# Nanobody substitutions against a Capnocytophaga virulence protein

The target was a virulence protein from Capnocytophaga, or possibly one domain of it.

Target sequence: MFAVSFDFSISDLKEYYGDPYHKAYFDMRNIMVKYGFVWIQGSTYVTRNEDMSVLFDLFKELSQTEWVSKSIRDIRAFEMKNWSNFTRQVRNE

Starting nanobody, numbered sequentially along the chain: QVQLQESGGGLVQAGGSLRLSCAASGGSIDAIMSAWFRQAPGKAREFAAGILQSTGSADYEDSVKGRFTISRDNAKNTMYLQMNSLKPEDTAVYYCAAVQFYSREGVKPFRFKLYWGKGTQVTVSS

The predicted pose of the binder on its target:
């Protein structure tokens, strides 16, 4: 499955997205969901779609979305076999 | 200005082979992903093959799987598409594409960008 993780510059969000800049994270989520990505943690999203074309289509839209392209500090894509949530186990719940 | 340029297209008989190349000019592209797309007459531009920079992992459209091989020479900053066992249905304009992200100095100016080549014609005669 593919994963995408990103980081915004908050000063750039305030400049290129505007206020409230927190809404940018919801708008980004809406873009990610459109391409079949689901949120897992922080700014990390995954899809079980095995077609690499979905990554390309996502990055095409992100690059064409001016406030994203001007505000992104770091964005990475990688393949992963599986993931698990161990929060309860680490907390001894 | 950085541009992608394809080469290696042409006319070939069915069952033949071609090797397409995609190189950057006017600078370098530190791509996180590169791909080949194709557009047959009267059809939309469609994904044919892609490669992740970080792992070298490749993926292919089902109709070309086993016949096409995407590769990248990082030293030459060049991507290739080896096309074997060509069919008339492979006739299309082939475009290379690259997604760049450059995070180190990339706070400013903009560093996230999609690049397209101008296309190269591949014609497969029966």
């Amino acid at each position: 499955m593919f994963a995408v993780s990103f980081d915004f510059s908050i000063s750039d969000l305030k400049e290129y997205y505007g206020d409230p800049y927190h809404k940018a994270y919801f708008d980004m989520r809406n873009i990610m969901v459109k391409y079949g990505f689901v949120w897992i943690q922080g700014s990390t999203y995954v899809t079980r779609n095995e077609d690499m074309s979905v990554l390309f289509d996502l990055f095409k839209e992100l690059s064409q979305t001016e406030w994203v392209s001007k505000s992104i500090r770091d964005i990475r894509a990688f393949e992963m076999k599986n993931w698990s949530n161990f929060t309860r186990q680490v907390r001894n719940e | 200005q950085v541009q992608l340029q394809e080469s290696g297209g042409g006319l070939v008989q069915a069952g033949g082979s071609l090797r397409l190349s995609c190189a950057a000019s006017g600078g370098s592209i530190d791509a996180i992903m590169s791909a080949w797309f194709r557009q047959a007459p009267g059809k939309a531009r469609e994904f044919a093959a892609g490669i992740l920079q970080s792992t070298g992992s490749a993926d292919y459209e089902d109709s070309v799987k086993g016949r096409f091989t995407i590769s990248r020479d990082n030293a030459k900053n060049t991507m290739y598409l080896q096309m074997n066992s060509l069919k008339p249905e492979d006739t299309a304009v082939y475009y290379c594409a690259a997604v760049q992200f450059y995070s180190r100095e990339g706070v400013k100016p903009f560093r996230f960008k999609l690049y397209w080549g101008k296309g190269t014609q591949v014609t497969v005669s029966s």

All structures and effects described here came from computation, and none was measured experimentally.

## K108D

Replacing the binder's Lys108 with aspartate was computed to be unfavorable. This reversed a charge in CDR3, but neither the starting design nor the mutant could be placed reliably on the target, so no contact explained the result.

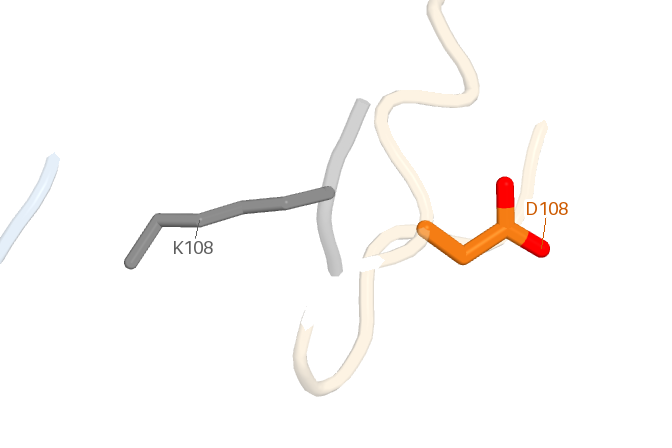
K108D, with the old binder overlaid on the new pose and no target residue near enough to draw; close-ups show old side chains in gray, new ones in orange and target residues in blue. Only one of the repeated predictions is pictured each time, with dashes for its possible hydrogen bonds; the description keeps to bonds found in a majority of the models.

## A35E

A35E, in CDR1, ranked lower than the starting design. A small nonpolar side chain became a longer, charged one, which would be costly to bury. The binding mode remained uncertain, so that explanation was only a possibility.

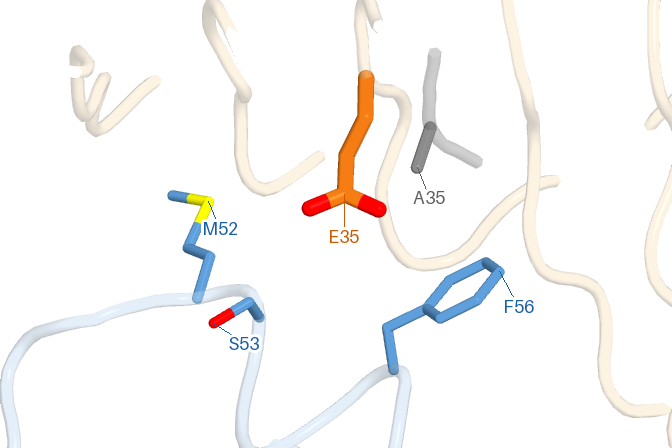
A35E with target residues Met52, Ser53 and Phe56.

## G106A

Predicted binding was essentially unchanged by G106A. Alanine restricts the backbone more than glycine does, but this CDR3 mutant still had no well-defined position on the target.

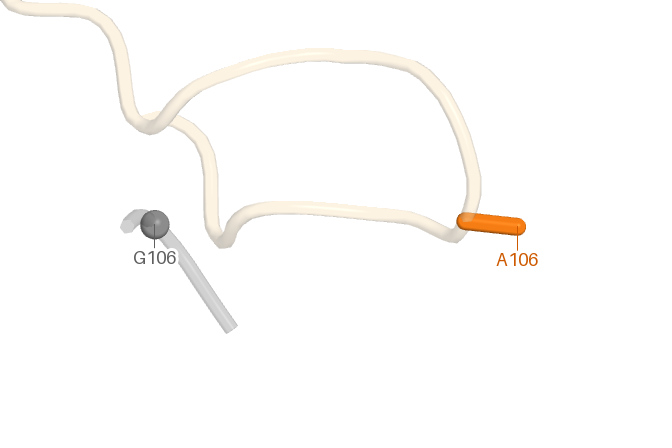
G106A, with the old binder overlaid on the new pose and no target residue within drawing range.

## F110H

The CDR3 mutant F110H was predicted to bind much more tightly and became the current lead. The nanobody now adopted a credible pose, although His110 itself made no consistent target contact. The smaller, more polar ring may have acted indirectly, through the shape of the loop.

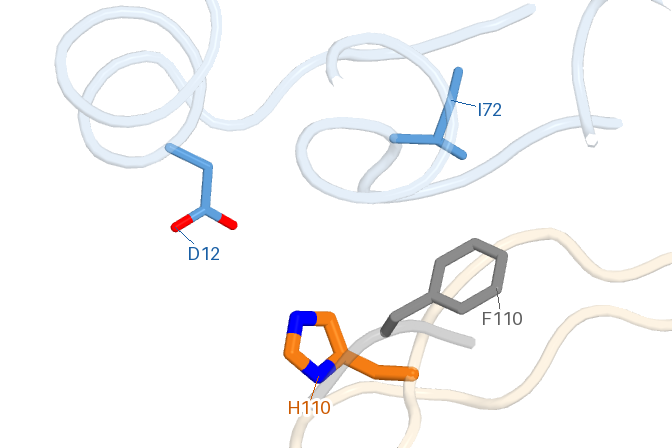
F110H with target residues Asp12 and Ile72, the old binder overlaid on the new pose.

## F112Y

F112Y ranked far below the current lead. In CDR3, Phe112 had packed against the target's Phe59, Leu62, Ser63 and Ile75, with a backbone hydrogen bond to Ser69. With tyrosine, the pose was no longer reliable, suggesting that this largely hydrophobic site could not accommodate an added hydroxyl.

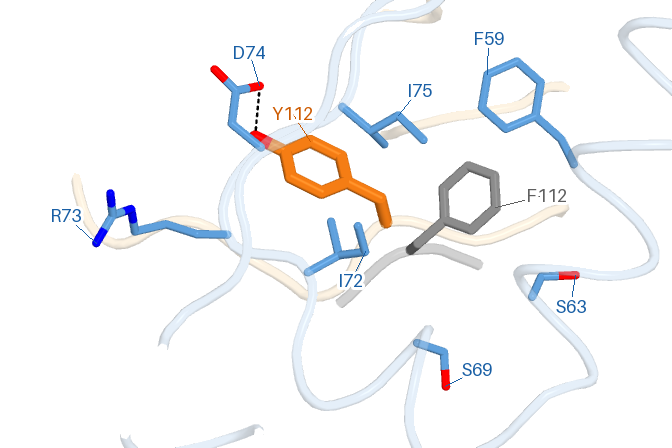
F112Y among target residues Phe59, Ser63, Ser69, Ile72 and Ile75.

## P109R

P109R improved predicted binding and was carried forward alongside F110H. Pro109, in CDR3, had lacked any persistent target contact. Arginine formed salt bridges with the target's helical residues Asp12 and Glu15, and both hydrogen-bonded to and packed against Tyr16. Its reach and positive charge appeared to suit this acidic patch.

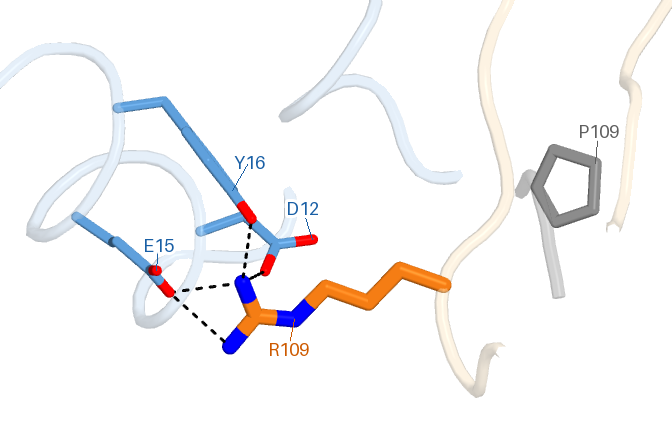
P109R with target residues Asp12, Glu15 and Tyr16, the old binder overlaid on the new pose.

## R111K

R111K was predicted to be harmful, and arginine was retained. Arg111, in CDR3, had rested against the target's Lys70 despite their like charges. Lysine instead formed a salt bridge with Asp12 and backbone hydrogen bonds with Ser69.

Neighboring contacts changed too. The binder's Lys108 paired with target Glu15, and its His110 gained contacts with Glu66 and Ser69. However, the binder's Arg109 lost its Glu15 salt bridge and Tyr16 packing, which may have outweighed the gains.

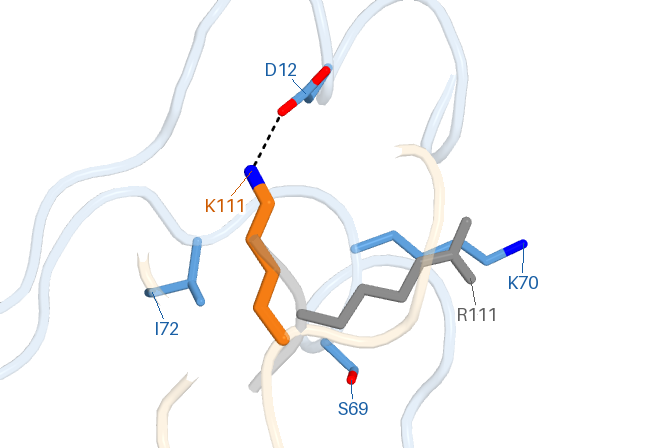
R111K with target residues Asp12, Ser69, Lys70 and Ile72.

## K113L

The K113L mutant was predicted to bind much more weakly than the current lead. At this CDR3 position, both lysine and leucine only grazed the target's Ser63, so direct contacts did not account for the large effect.

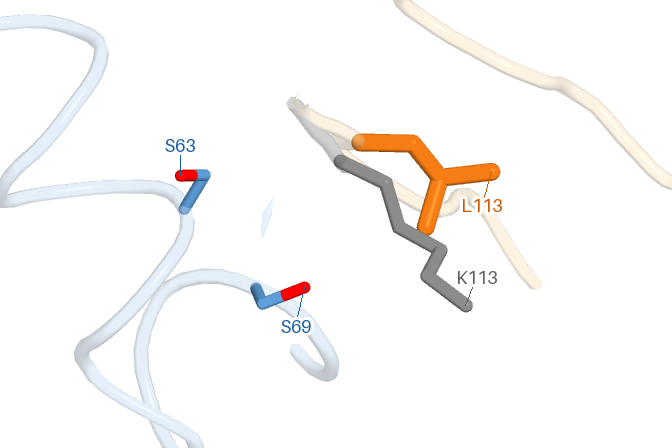
K113L beside target residues Ser63 and Ser69.

## V99Y

V99Y was computed to be strongly unfavorable. Val99, in CDR3, had packed against Phe56 and Phe59 on a target helix, whereas the mutant could not be placed with confidence. Tyrosine was probably too bulky for a space that suited a compact hydrophobic side chain.

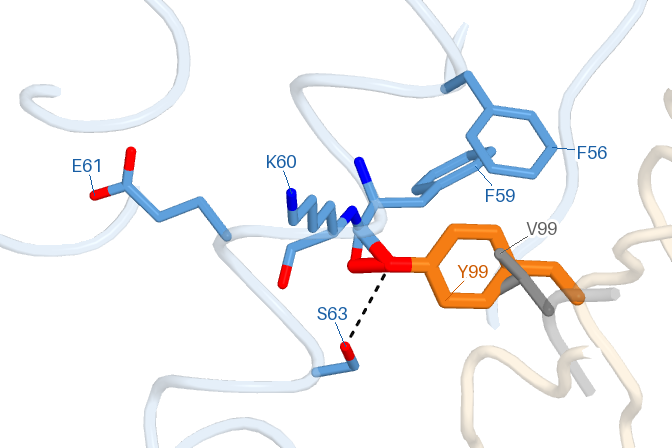
V99Y with target residues Phe56, Phe59, Lys60, Glu61 and Ser63.

## I32V

I32V ranked higher and joined F110H and P109R in the current lead. Ile32, in CDR1, had contacted the target's Phe59 and Ile75, while the shorter valine kept only Phe59. The binder's Thr55 also gained packing against target Phe78, so trimming the side chain may have let the nanobody settle more closely elsewhere.

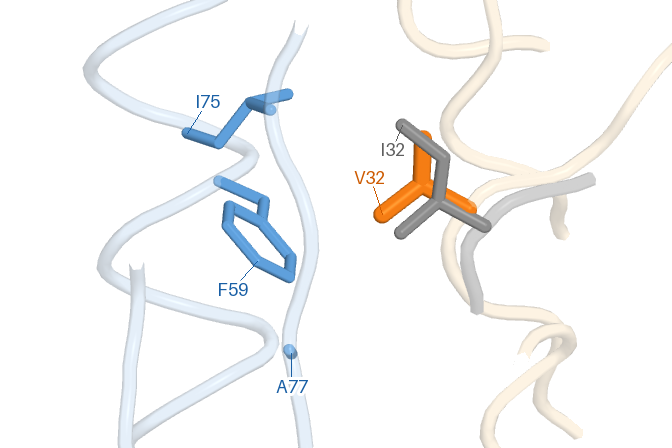
I32V with target residues Phe59, Ile75 and Ala77.

## R111K again

In the lead containing Val32, R111K left predicted binding about the same and was not adopted. This time lysine behaved like arginine, lying against the target's positively charged Lys70. The earlier rearrangement was not seen, suggesting that the substitution's effect depended on its background.

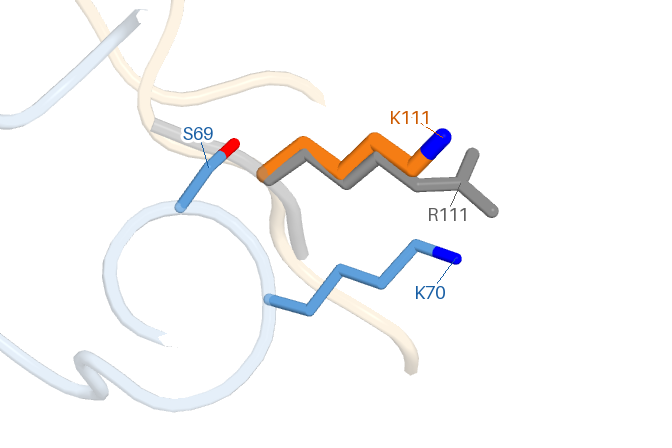
R111K with target residues Ser69 and Lys70.

## T55D

Predicted binding was sharply reduced by T55D in CDR2. Threonine had packed against the target's Phe78, whereas aspartate only brushed Glu79. In CDR3, Arg111 also lost contact with target Lys70, and Phe112 lost a backbone hydrogen bond to Ser69. Trading a partly nonpolar side chain for a negative charge near a glutamate may have shifted the whole binder.

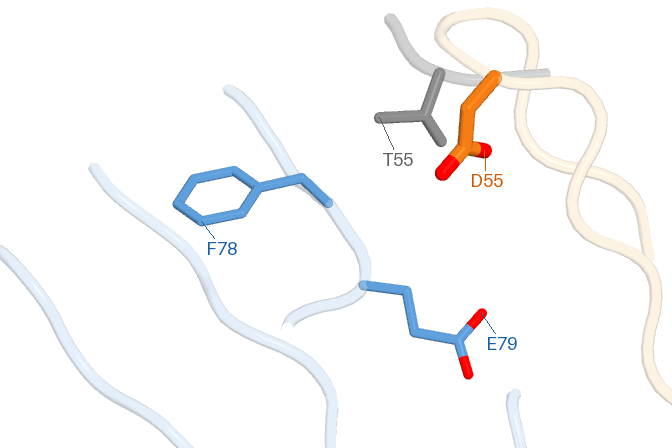
T55D beside target residues Phe78 and Glu79.

## F112N

F112N ranked much lower than the current lead. The binder's Phe112 had nestled among the target's Phe59, Leu62, Ser63, Ile72 and Ile75, with backbone hydrogen bonds to Ser69. Asparagine left the pose uncertain, as tyrosine had. Both a smaller and a larger polar replacement had thus fared poorly, implying a need for a nonpolar side chain of about phenylalanine's size.

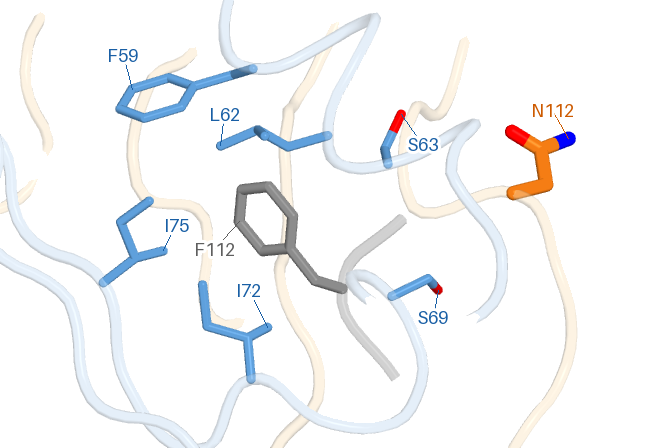
F112N with target residues Phe59, Leu62, Ser63, Ser69, Ile72 and Ile75, the mutant overlaid on the earlier design's pose.

## S57A

S57A, in CDR2, was predicted to be harmless but brought no clear gain, so serine stayed. Alanine gave up a hydrogen bond to the target's Glu79 while still packing against it. That bond apparently contributed little, perhaps because water could replace it.

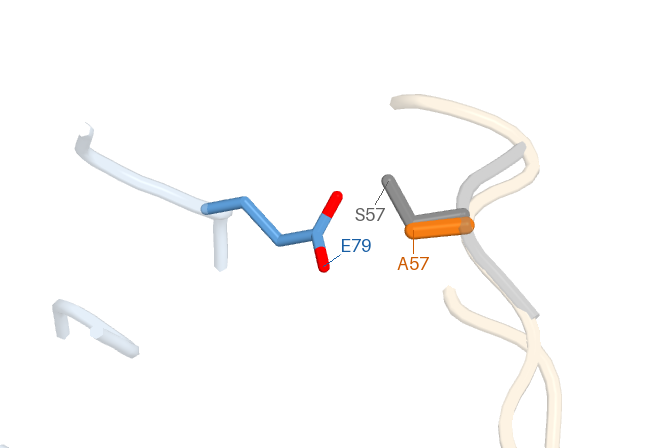
S57A next to target residue Glu79.

## F101Y

The substitution F101Y was computed to be highly unfavorable. Phe101, in CDR3, had lain along the target's Ile72, Arg73, Asp74 and Ile75, where a loop enters a strand. The mutant had no dependable pose, which suggested that the hydroxyl crowded this site or lacked a polar partner.

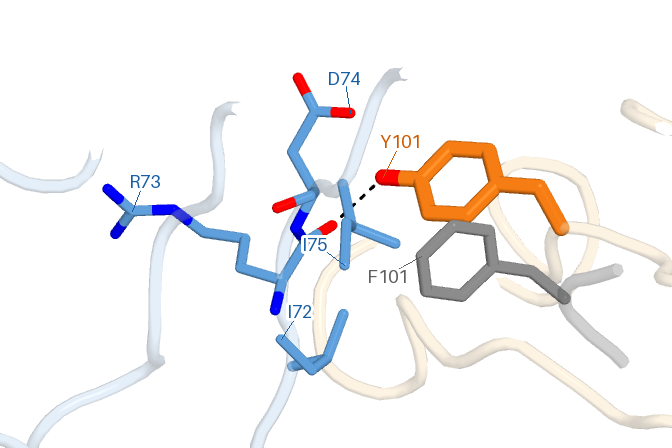
F101Y with target residues Ile72, Arg73, Asp74 and Ile75.

## S54I

S54I ranked about level with the current lead and was not kept. Ser54, in CDR2, had hydrogen-bonded to the backbone of the target's Ala77, while isoleucine packed against Arg76 instead. The new packing may have offset the lost bond.

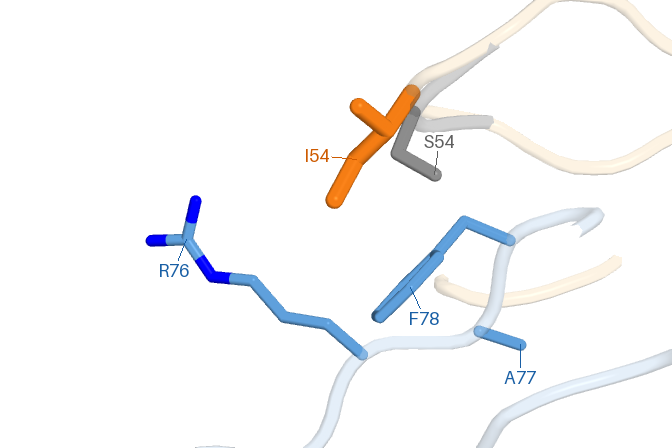
S54I with target residues Arg76, Ala77 and Phe78.

## The resulting design and the target's preferences

The best design combined I32V, P109R and F110H. It ranked far above the starting nanobody and had a confidently predicted interface.

Final sequence: QVQLQESGGGLVQAGGSLRLSCAASGGSIDAVMSAWFRQAPGKAREFAAGILQSTGSADYEDSVKGRFTISRDNAKNTMYLQMNSLKPEDTAVYYCAAVQFYSREGVKRHRFKLYWGKGTQVTVSS

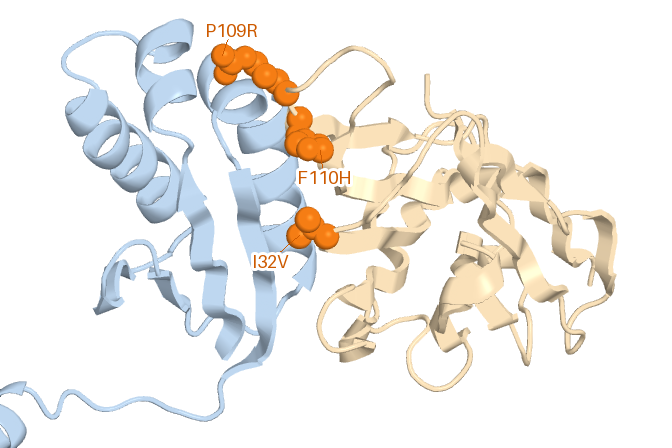
The whole final complex, with the target in pale blue, the binder in pale orange and side chains that differ from the start as orange spheres.

The predictions favored hydrophobic coverage of the target helix bearing Met52, Leu55, Phe56 and Phe59. The binder supplied this through Val32, Met33, Ala35, Leu52, Ala97, Val99 and Leu114, together with the framework residues Phe37, Phe47 and Trp116, although most of these were never varied. Compact valine was preferred to isoleucine at position 32 and to tyrosine at 99. Phenylalanine was favored at 101 and 112, against the target surface around Ile72 and Ile75, where even an added hydroxyl was poorly tolerated.

Around this core, the predictions favored arginine at binder position 109, reaching the target's Glu15 and Tyr16, and threonine at 55, against Phe78. Histidine at 110 and lysine at 113 also mattered, for reasons their contacts did not reveal. Positions 54 and 57 tolerated the nonpolar replacements tried, while lysine at 111 offered no advantage. The main changes to avoid were extra bulk or polarity in the hydrophobic core, a negative charge at 55 and leucine at 113. Acidic residues at 35 and 108 were also disfavored, though only tested before a reliable pose had emerged.